# Side-chain replacements in a minibinder against a Burkholderiales cupin

The surface covered by the binder was made mostly of β-strands, with a few adjoining loops, on a cupin from Burkholderiales. It mixed aliphatic and aromatic side chains with charged ones.

Target sequence: MPGLPESDNPAPERRIAGNPRRDTWNQVDEEVGRSRLCCGIWRSEPGHWRIEMAAGEHEVFTVLHGRCRVHREDGSFEEASAGEALYIPAGFRGSFEVLEAVTKAYAIVVAQPDCVTAEVPVAATAPVKS

Starting minibinder, 65 residues: VDIFNFEDGTDGDDILRFLARHFRQFRAQRSKNKNSSEIIKFRASSIEMALEVTALILKLLLNLQ

Predicted structure:
Amino acid sequence: MPGLPESDNPAPERRIAGNPRRDTWNQVDEEVGRSRLCCGIWRSEPGHWRIEMAAGEHEVFTVLHGRCRVHREDGSFEEASAGEALYIPAGFRGSFEVLEAVTKAYAIVVAQPDCVTAEVPVAATAPVKS
Amino acid sequence: VDIFNFEDGTDGDDILRFLARHFRQFRAQRSKNKNSSEIIKFRASSIEMALEVTALILKLLLNLQ
């Protein structure tokens, strides 16, 4: 069994609704070619917060439980619940909403230029260290 | 948004070839105009298949970097 999760809440300046606790079990953190790969399980209470994918940061996730929405800046959104997956592209700006407490299996790929730090990237939805 | 549906028992090589074709087209559109920041949704007949699709998408993303 993996260890305890890293837990956080959305940064106050990104928070739209609620102050959900988010738990991250980052099971894989390794370099693959010129990229950094982070994979694991993420869970969040209901809430809504702004997200921004860095240039070169890609996320794909499968929802295991619960229901979430990824909102675009124009107000449209994509919803995912159990058995559905979303790919969020690099450079995406919008918001992540949890309507029913979510458990998701995620994979994040960060294309890293030579001068990028080794810290876990700020993922728009999961393993956020903000 | 494009929604791609996958059934249990679909051959992983066929899924990978399908996704690679669509990701290549996605990248070409992104280079041509700025609408490449598009969410893509996938739906599968089971959670196991959805996880397999996610793993295959990851494989493609790593190869494109």

The binder's second strand paired with the target backbone at Gly83, Ala85 and Tyr87, and its second helix lay across the target's Val60, Thr62 and Leu64. Every structure and binding outcome here came from computation, with no experimental measurement. All replacements were made in the binder, and each design was compared with its parent, the best design up to that point.

## Design 1: Lys42 and Met47

Lysine in place of Phe42, with methionine in place of Ile47, gave a predicted loss. Phe42 had paired with and packed against the target's Ala85, while Ile47 had only grazed the target. No reliable pose emerged, perhaps because a charge suited the nonpolar Ala85 contact poorly. The starting design remained the parent.

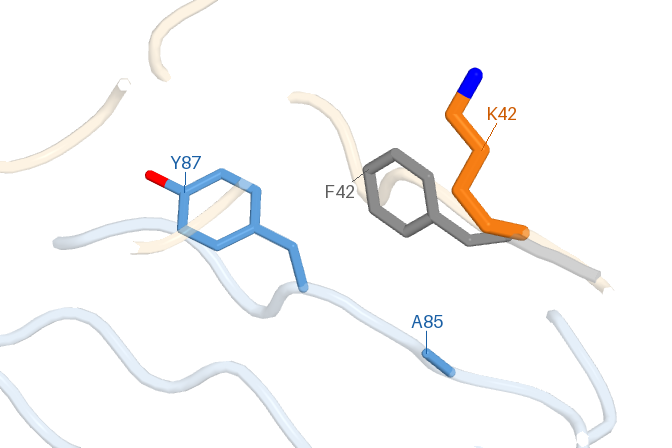
Lysine in place of Phe42 near the target's Ala85 and Tyr87, with the old side chain gray, the new one orange and target residues blue. The close-ups each come from a single predicted structure, whose polar contacts are dashed; the text counts only contacts that most of the models share.

## Design 2: Tyr40 and Gln61

Tyrosine in place of Ile40 and glutamine in place of Leu61 were together expected to hurt. Both original residues had packed against the target's Tyr87, and Leu61 also against its His58. The complex became uncertain, possibly because the more polar side chains covered these rings less well. Both were discarded.

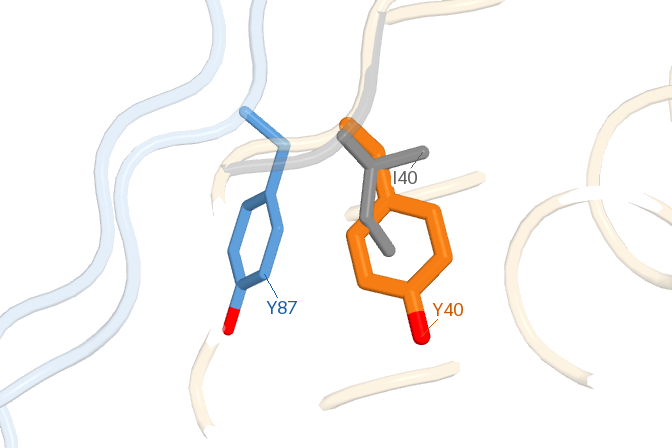
Tyrosine in place of Ile40 beside the target's Tyr87.

## Design 3: Tyr39 and Glu57

With tyrosine in place of Ile39 and glutamate in place of Ile57, the design was a poorer predicted binder. Ile39 had nestled among the target's Val70, Arg72, Glu78, Leu86 and Phe92, and Ile57 had covered its Val60. Crowding at the first site or a buried charge at the second could explain the lack of a dependable pose. The parent stayed.

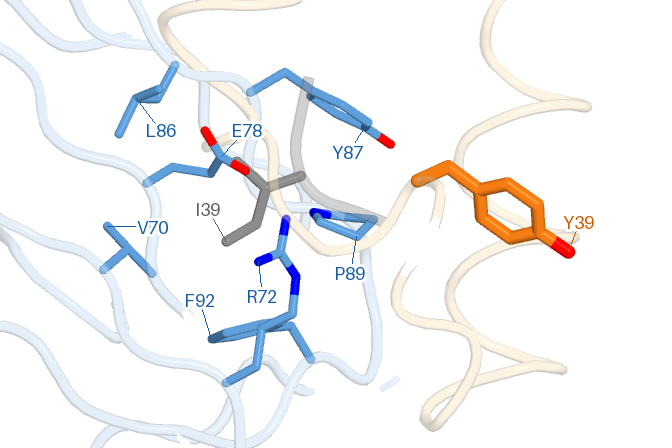
Tyrosine in place of Ile39, overlaid on the parent's pose, near the target's Val70, Leu86 and Phe92.

## Design 4: Pro47 and Leu59

A predicted loss followed from proline in place of Ile47 and leucine in place of Lys59. Neither original residue had made much contact, yet the variant could not be placed with confidence. Proline lacks a backbone amide hydrogen and may have disturbed the second helix. Neither replacement was kept.

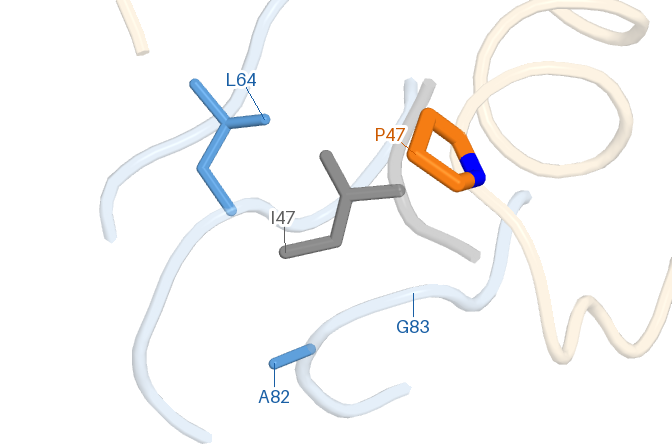
Proline in place of Ile47 near the target's Leu64, Ala82 and Gly83.

## Design 5: Val15 and Lys35

Valine in place of Ile15, combined with lysine in place of Asn35, was expected to hurt. Ile15, in the first helix, and Asn35, in a loop, had no consistent hold on the target, so contacts did not explain why the pose became unreliable. The parent was retained.

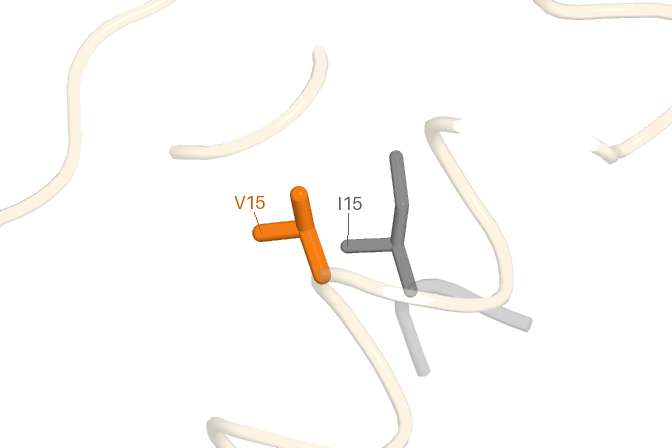
Valine in place of Ile15, overlaid on the parent's pose, with no target residue close enough to draw.

## Design 6: Lys29 and Ser39

Lysine in place of Gln29 and serine in place of Ile39 made a poorer predicted binder. Gln29 had no regular target partner, whereas Ile39 had been closely surrounded. No trustworthy pose was found, plausibly because small, polar serine left that largely nonpolar site unfilled. The pair was dropped.

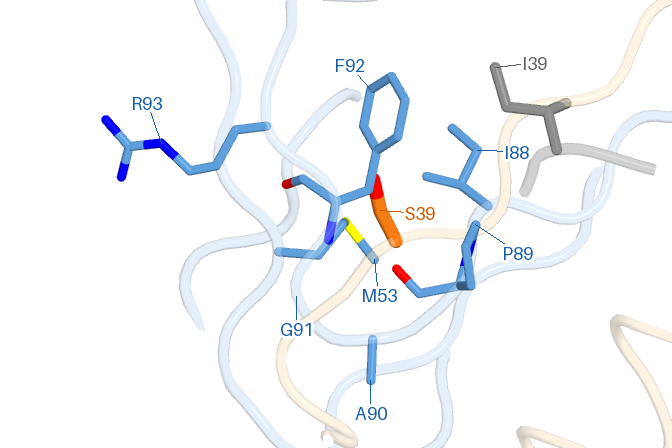
Serine in place of Ile39, overlaid on the parent's pose, near the target's Pro89 and Phe92.

## Design 7: Ala38

Alanine in place of Glu38 produced a predicted gain. The loop glutamate had formed a salt bridge with the target's Arg72 but also sat near its Glu78. Alanine only brushed the target's Tyr87 and Pro89. Elsewhere, the binder's Gln65 reached the target's Ser35, and its Phe23 left Tyr87. Relief of charge repulsion may have outweighed the lost salt bridge. This design became the parent.

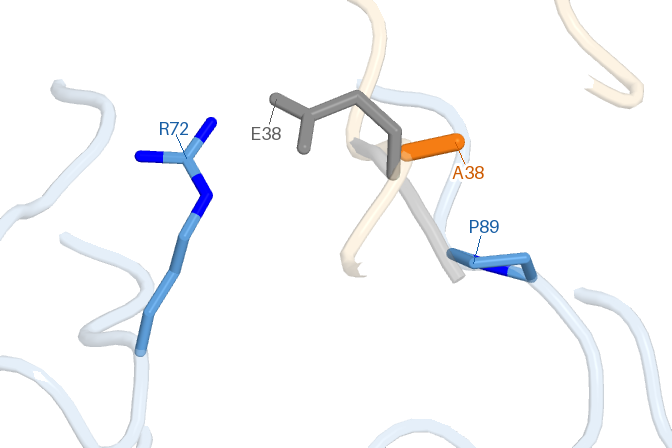
Alanine in place of Glu38 near the target's Arg72 and Pro89.

## Design 8: Ser5 and Thr58

Serine in place of Asn5, alongside threonine in place of Leu58, was expected to help. Serine gave up a hydrogen bond to the target's Glu78. Threonine kept leucine's contact with the target's Ala107 but not with its Leu37, and the binder's Gln65 left the target's Ser35. These losses offered no clear explanation for the improvement. Both replacements were carried forward.

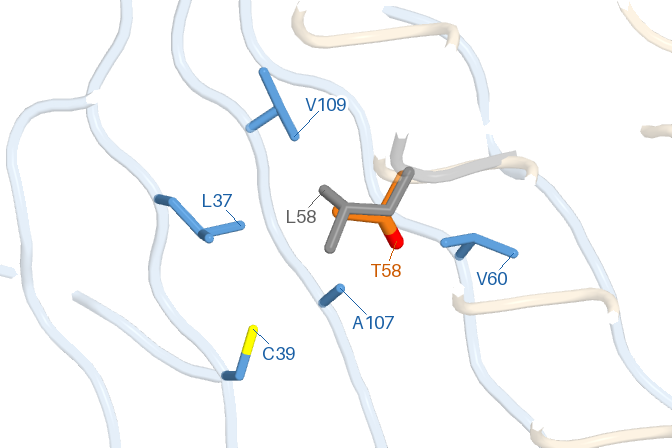
Threonine in place of Leu58 near the target's Leu37, Val60 and Ala107.

## Design 9: Tyr26 and Tyr41

Tyrosine in place of both Phe26 and Lys41 brought a large predicted loss. Phe26 had made no lasting contact. Lys41 had formed a salt bridge with the target's Glu84, hydrogen-bonded to its Glu79 backbone and packed against its Leu86. A neutral ring could not supply that charge, a likely reason why no convincing pose remained. The parent stood.

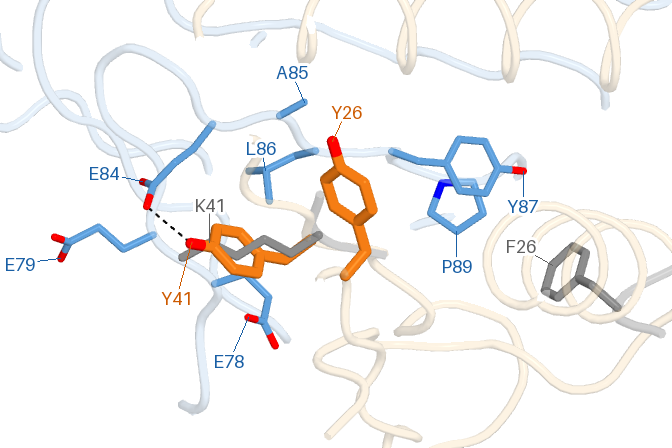
Tyrosines in place of Lys41 and Phe26, with the target's Glu79, Glu84, Leu86 and Tyr87.

## Design 10: Gln38 and Glu43

Glutamine in place of Ala38 and glutamate in place of Arg43 left predicted binding about level. Glutamine made the same glancing contacts as alanine. Glu43 turned a salt bridge with the target's Glu84 into a pairing of like charges, while the binder's Phe26 gained contact with the target's Tyr87. The bridge thus seemed dispensable, unless other changes compensated. The parent was kept.

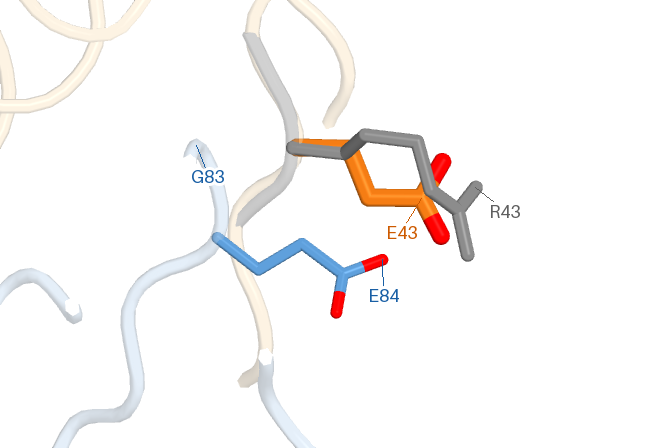
Glutamate in place of Arg43 beside the target's Gly83 and Glu84.

## Design 11: Ala42 and Ser51

The design with alanine in place of Phe42 and serine in place of Leu51 was a far poorer predicted binder. Phe42 had covered the target's Ala85, and Leu51 its Thr62 and Leu64. Shrinking both probably removed too much packing, and no reliable pose survived. Both were rejected.

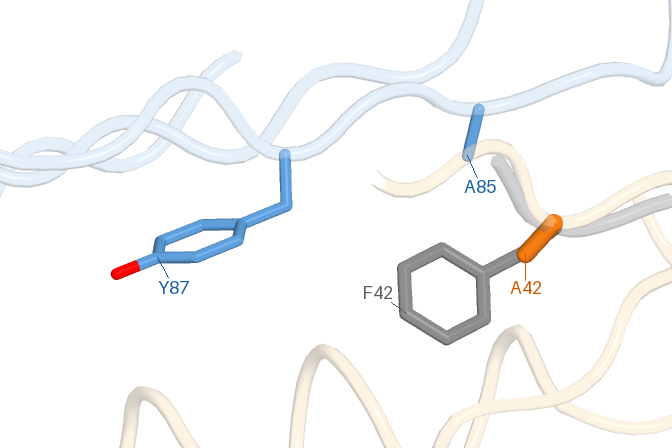
Alanine in place of Phe42 near the target's Ala85 and Tyr87.

## Design 12: Arg51

Arginine in place of Leu51 made little predicted difference. Like leucine, it lay against the target's Thr62 and Leu64, suggesting that its hydrocarbon stem could serve as a packing surface. The parent was unchanged.

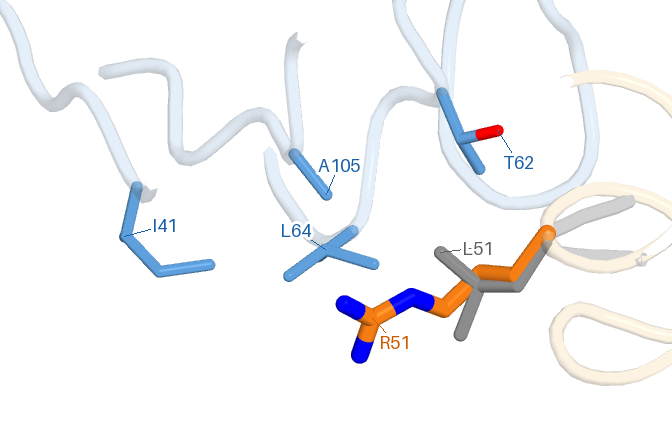
Arginine in place of Leu51 beside the target's Thr62 and Leu64.

## Design 13: Gln22 and Ala63

A large predicted gain came with glutamine in place of His22 and alanine in place of Asn63. Neither helical position touched the target consistently, before or after. However, the binder's Phe26 now packed against the target's Tyr87 and Pro89, and its Arg30 against Pro89, while its Thr54 lost packing with the target's Thr62. The effect was presumably indirect, perhaps through better seating of the first helix. This became the parent.

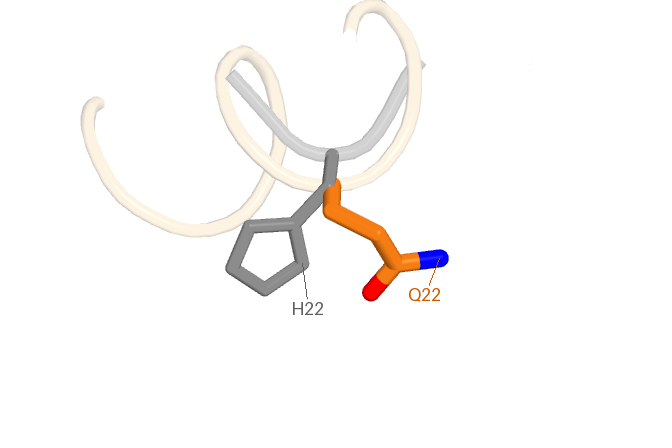
Glutamine in place of His22, with no target residue close enough to draw.

## Design 14: Met42 and Pro44

Methionine in place of Phe42, with proline in place of Ala44, was expected to hurt badly. The original residues had made backbone hydrogen bonds with the target's Ala85 and Gly83, respectively. Proline cannot donate such a bond and may have broken the strand pairing, though methionine could have contributed. The pose became uncertain, and the parent stayed.

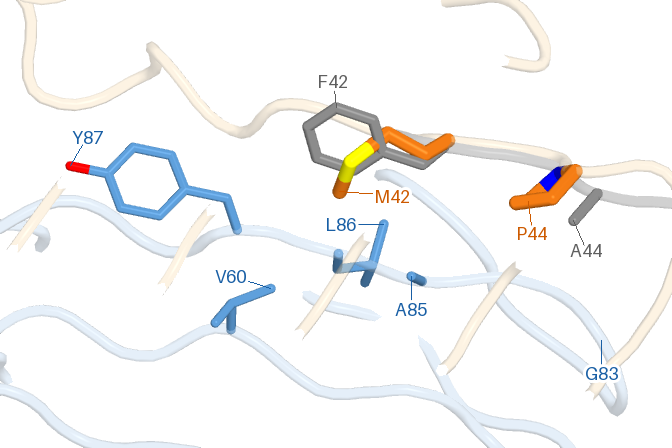
Methionine in place of Phe42 and proline in place of Ala44, near the target's Gly83, Ala85 and Tyr87.

## Design 15: Ile42 and Arg51

Isoleucine in place of Phe42 and arginine in place of Leu51 gave a better predicted binder. Both preserved their predecessors' contacts, although the binder's Ile39 lost touch with the target's Leu86. Arginine alone had been neutral in an earlier parent, which pointed tentatively to isoleucine, whose β-branched side chain suits strands. Both were carried forward.

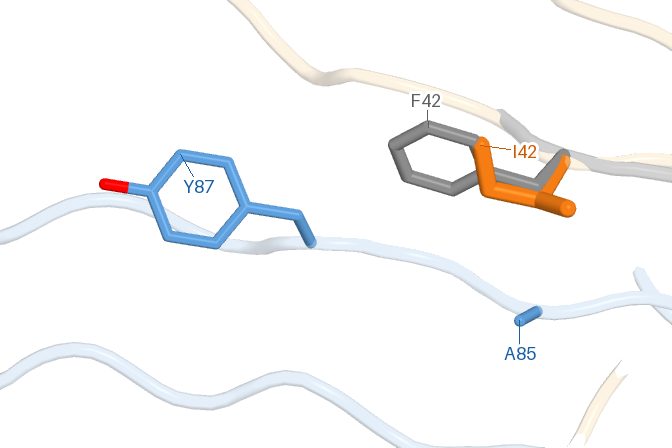
Isoleucine in place of Phe42 near the target's Ala85 and Tyr87.

## Design 16: Leu47 and Leu58

Leucine in place of both Ile47 and Thr58 resulted in a predicted loss. Leu58 regained the target's Leu37, but Leu47 kept only the target's Leu64 and lost its Ala82. The binder also lost hydrogen bonds from Ala44 to the target's Gly83 and from Ala50 to its Thr62, and Arg51 parted from Leu64. The second helix may have shifted. Neither replacement was adopted.

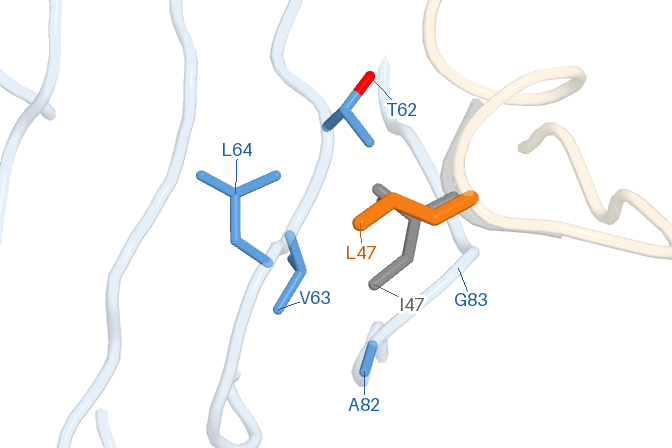
Leucine in place of Ile47 near the target's Leu64, Ala82 and Gly83.

## Design 17: Leu38 and Phe42

Leucine in place of Ala38 and phenylalanine in place of Ile42 were expected to hurt. Leucine, like alanine, just skimmed the target's Pro89. Phenylalanine kept the contacts with its Ala85, and the binder's Ile39 recovered its contact with Leu86. Contacts did not account for the decline, though it fitted a preference for isoleucine at 42. The parent was retained.

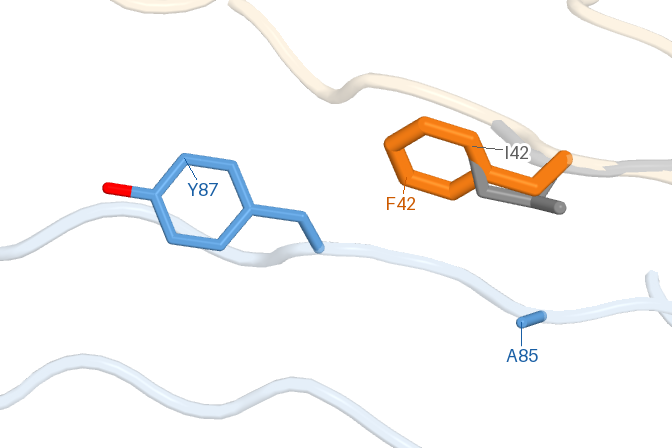
Phenylalanine in place of Ile42 near the target's Ala85 and Tyr87.

## What this target wants from a binder

Design 15 was the best overall, a far better predicted binder than the start, with a confidently modelled interface. It carried Ser5, Gln22, Ala38, Ile42, Arg51, Thr58 and Ala63.

Final sequence: VDIFSFEDGTDGDDILRFLARQFRQFRAQRSKNKNSSAIIKIRASSIEMAREVTALITKLLLALQ

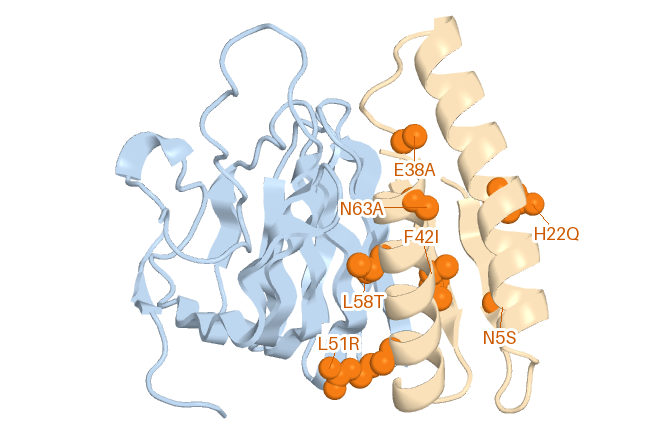
The final complex, with the target pale blue, the binder pale orange and side chains that differ from the start as orange spheres.

The predictions favored a binder strand whose residues 40, 42 and 44 paired with the target's Tyr87, Ala85 and Gly83. Its preferred side chains were branched and nonpolar at 39, 40 and 42, with lysine at 41 facing the target's Glu84. A positive charge at 43 appeared less important, and a neutral residue at 38 was preferred to glutamate.

The favored second helix covered the target's nonpolar surface with Ile47, Ile57, Leu61 and Leu62, had leucine or arginine at 51, and held the smaller threonine at 58. The first helix rested Phe23 and Phe26 on the target's Tyr87. Gln22 and Ala63 were favored as a pair despite lacking steady contacts.

The predictions argued against proline at 44 or 47, tyrosine at 39, 40 or 41, small side chains at 39, 42 or 51, and charges at 42 or 57. Each of these was tested alongside a second replacement, so its individual cost remained an inference.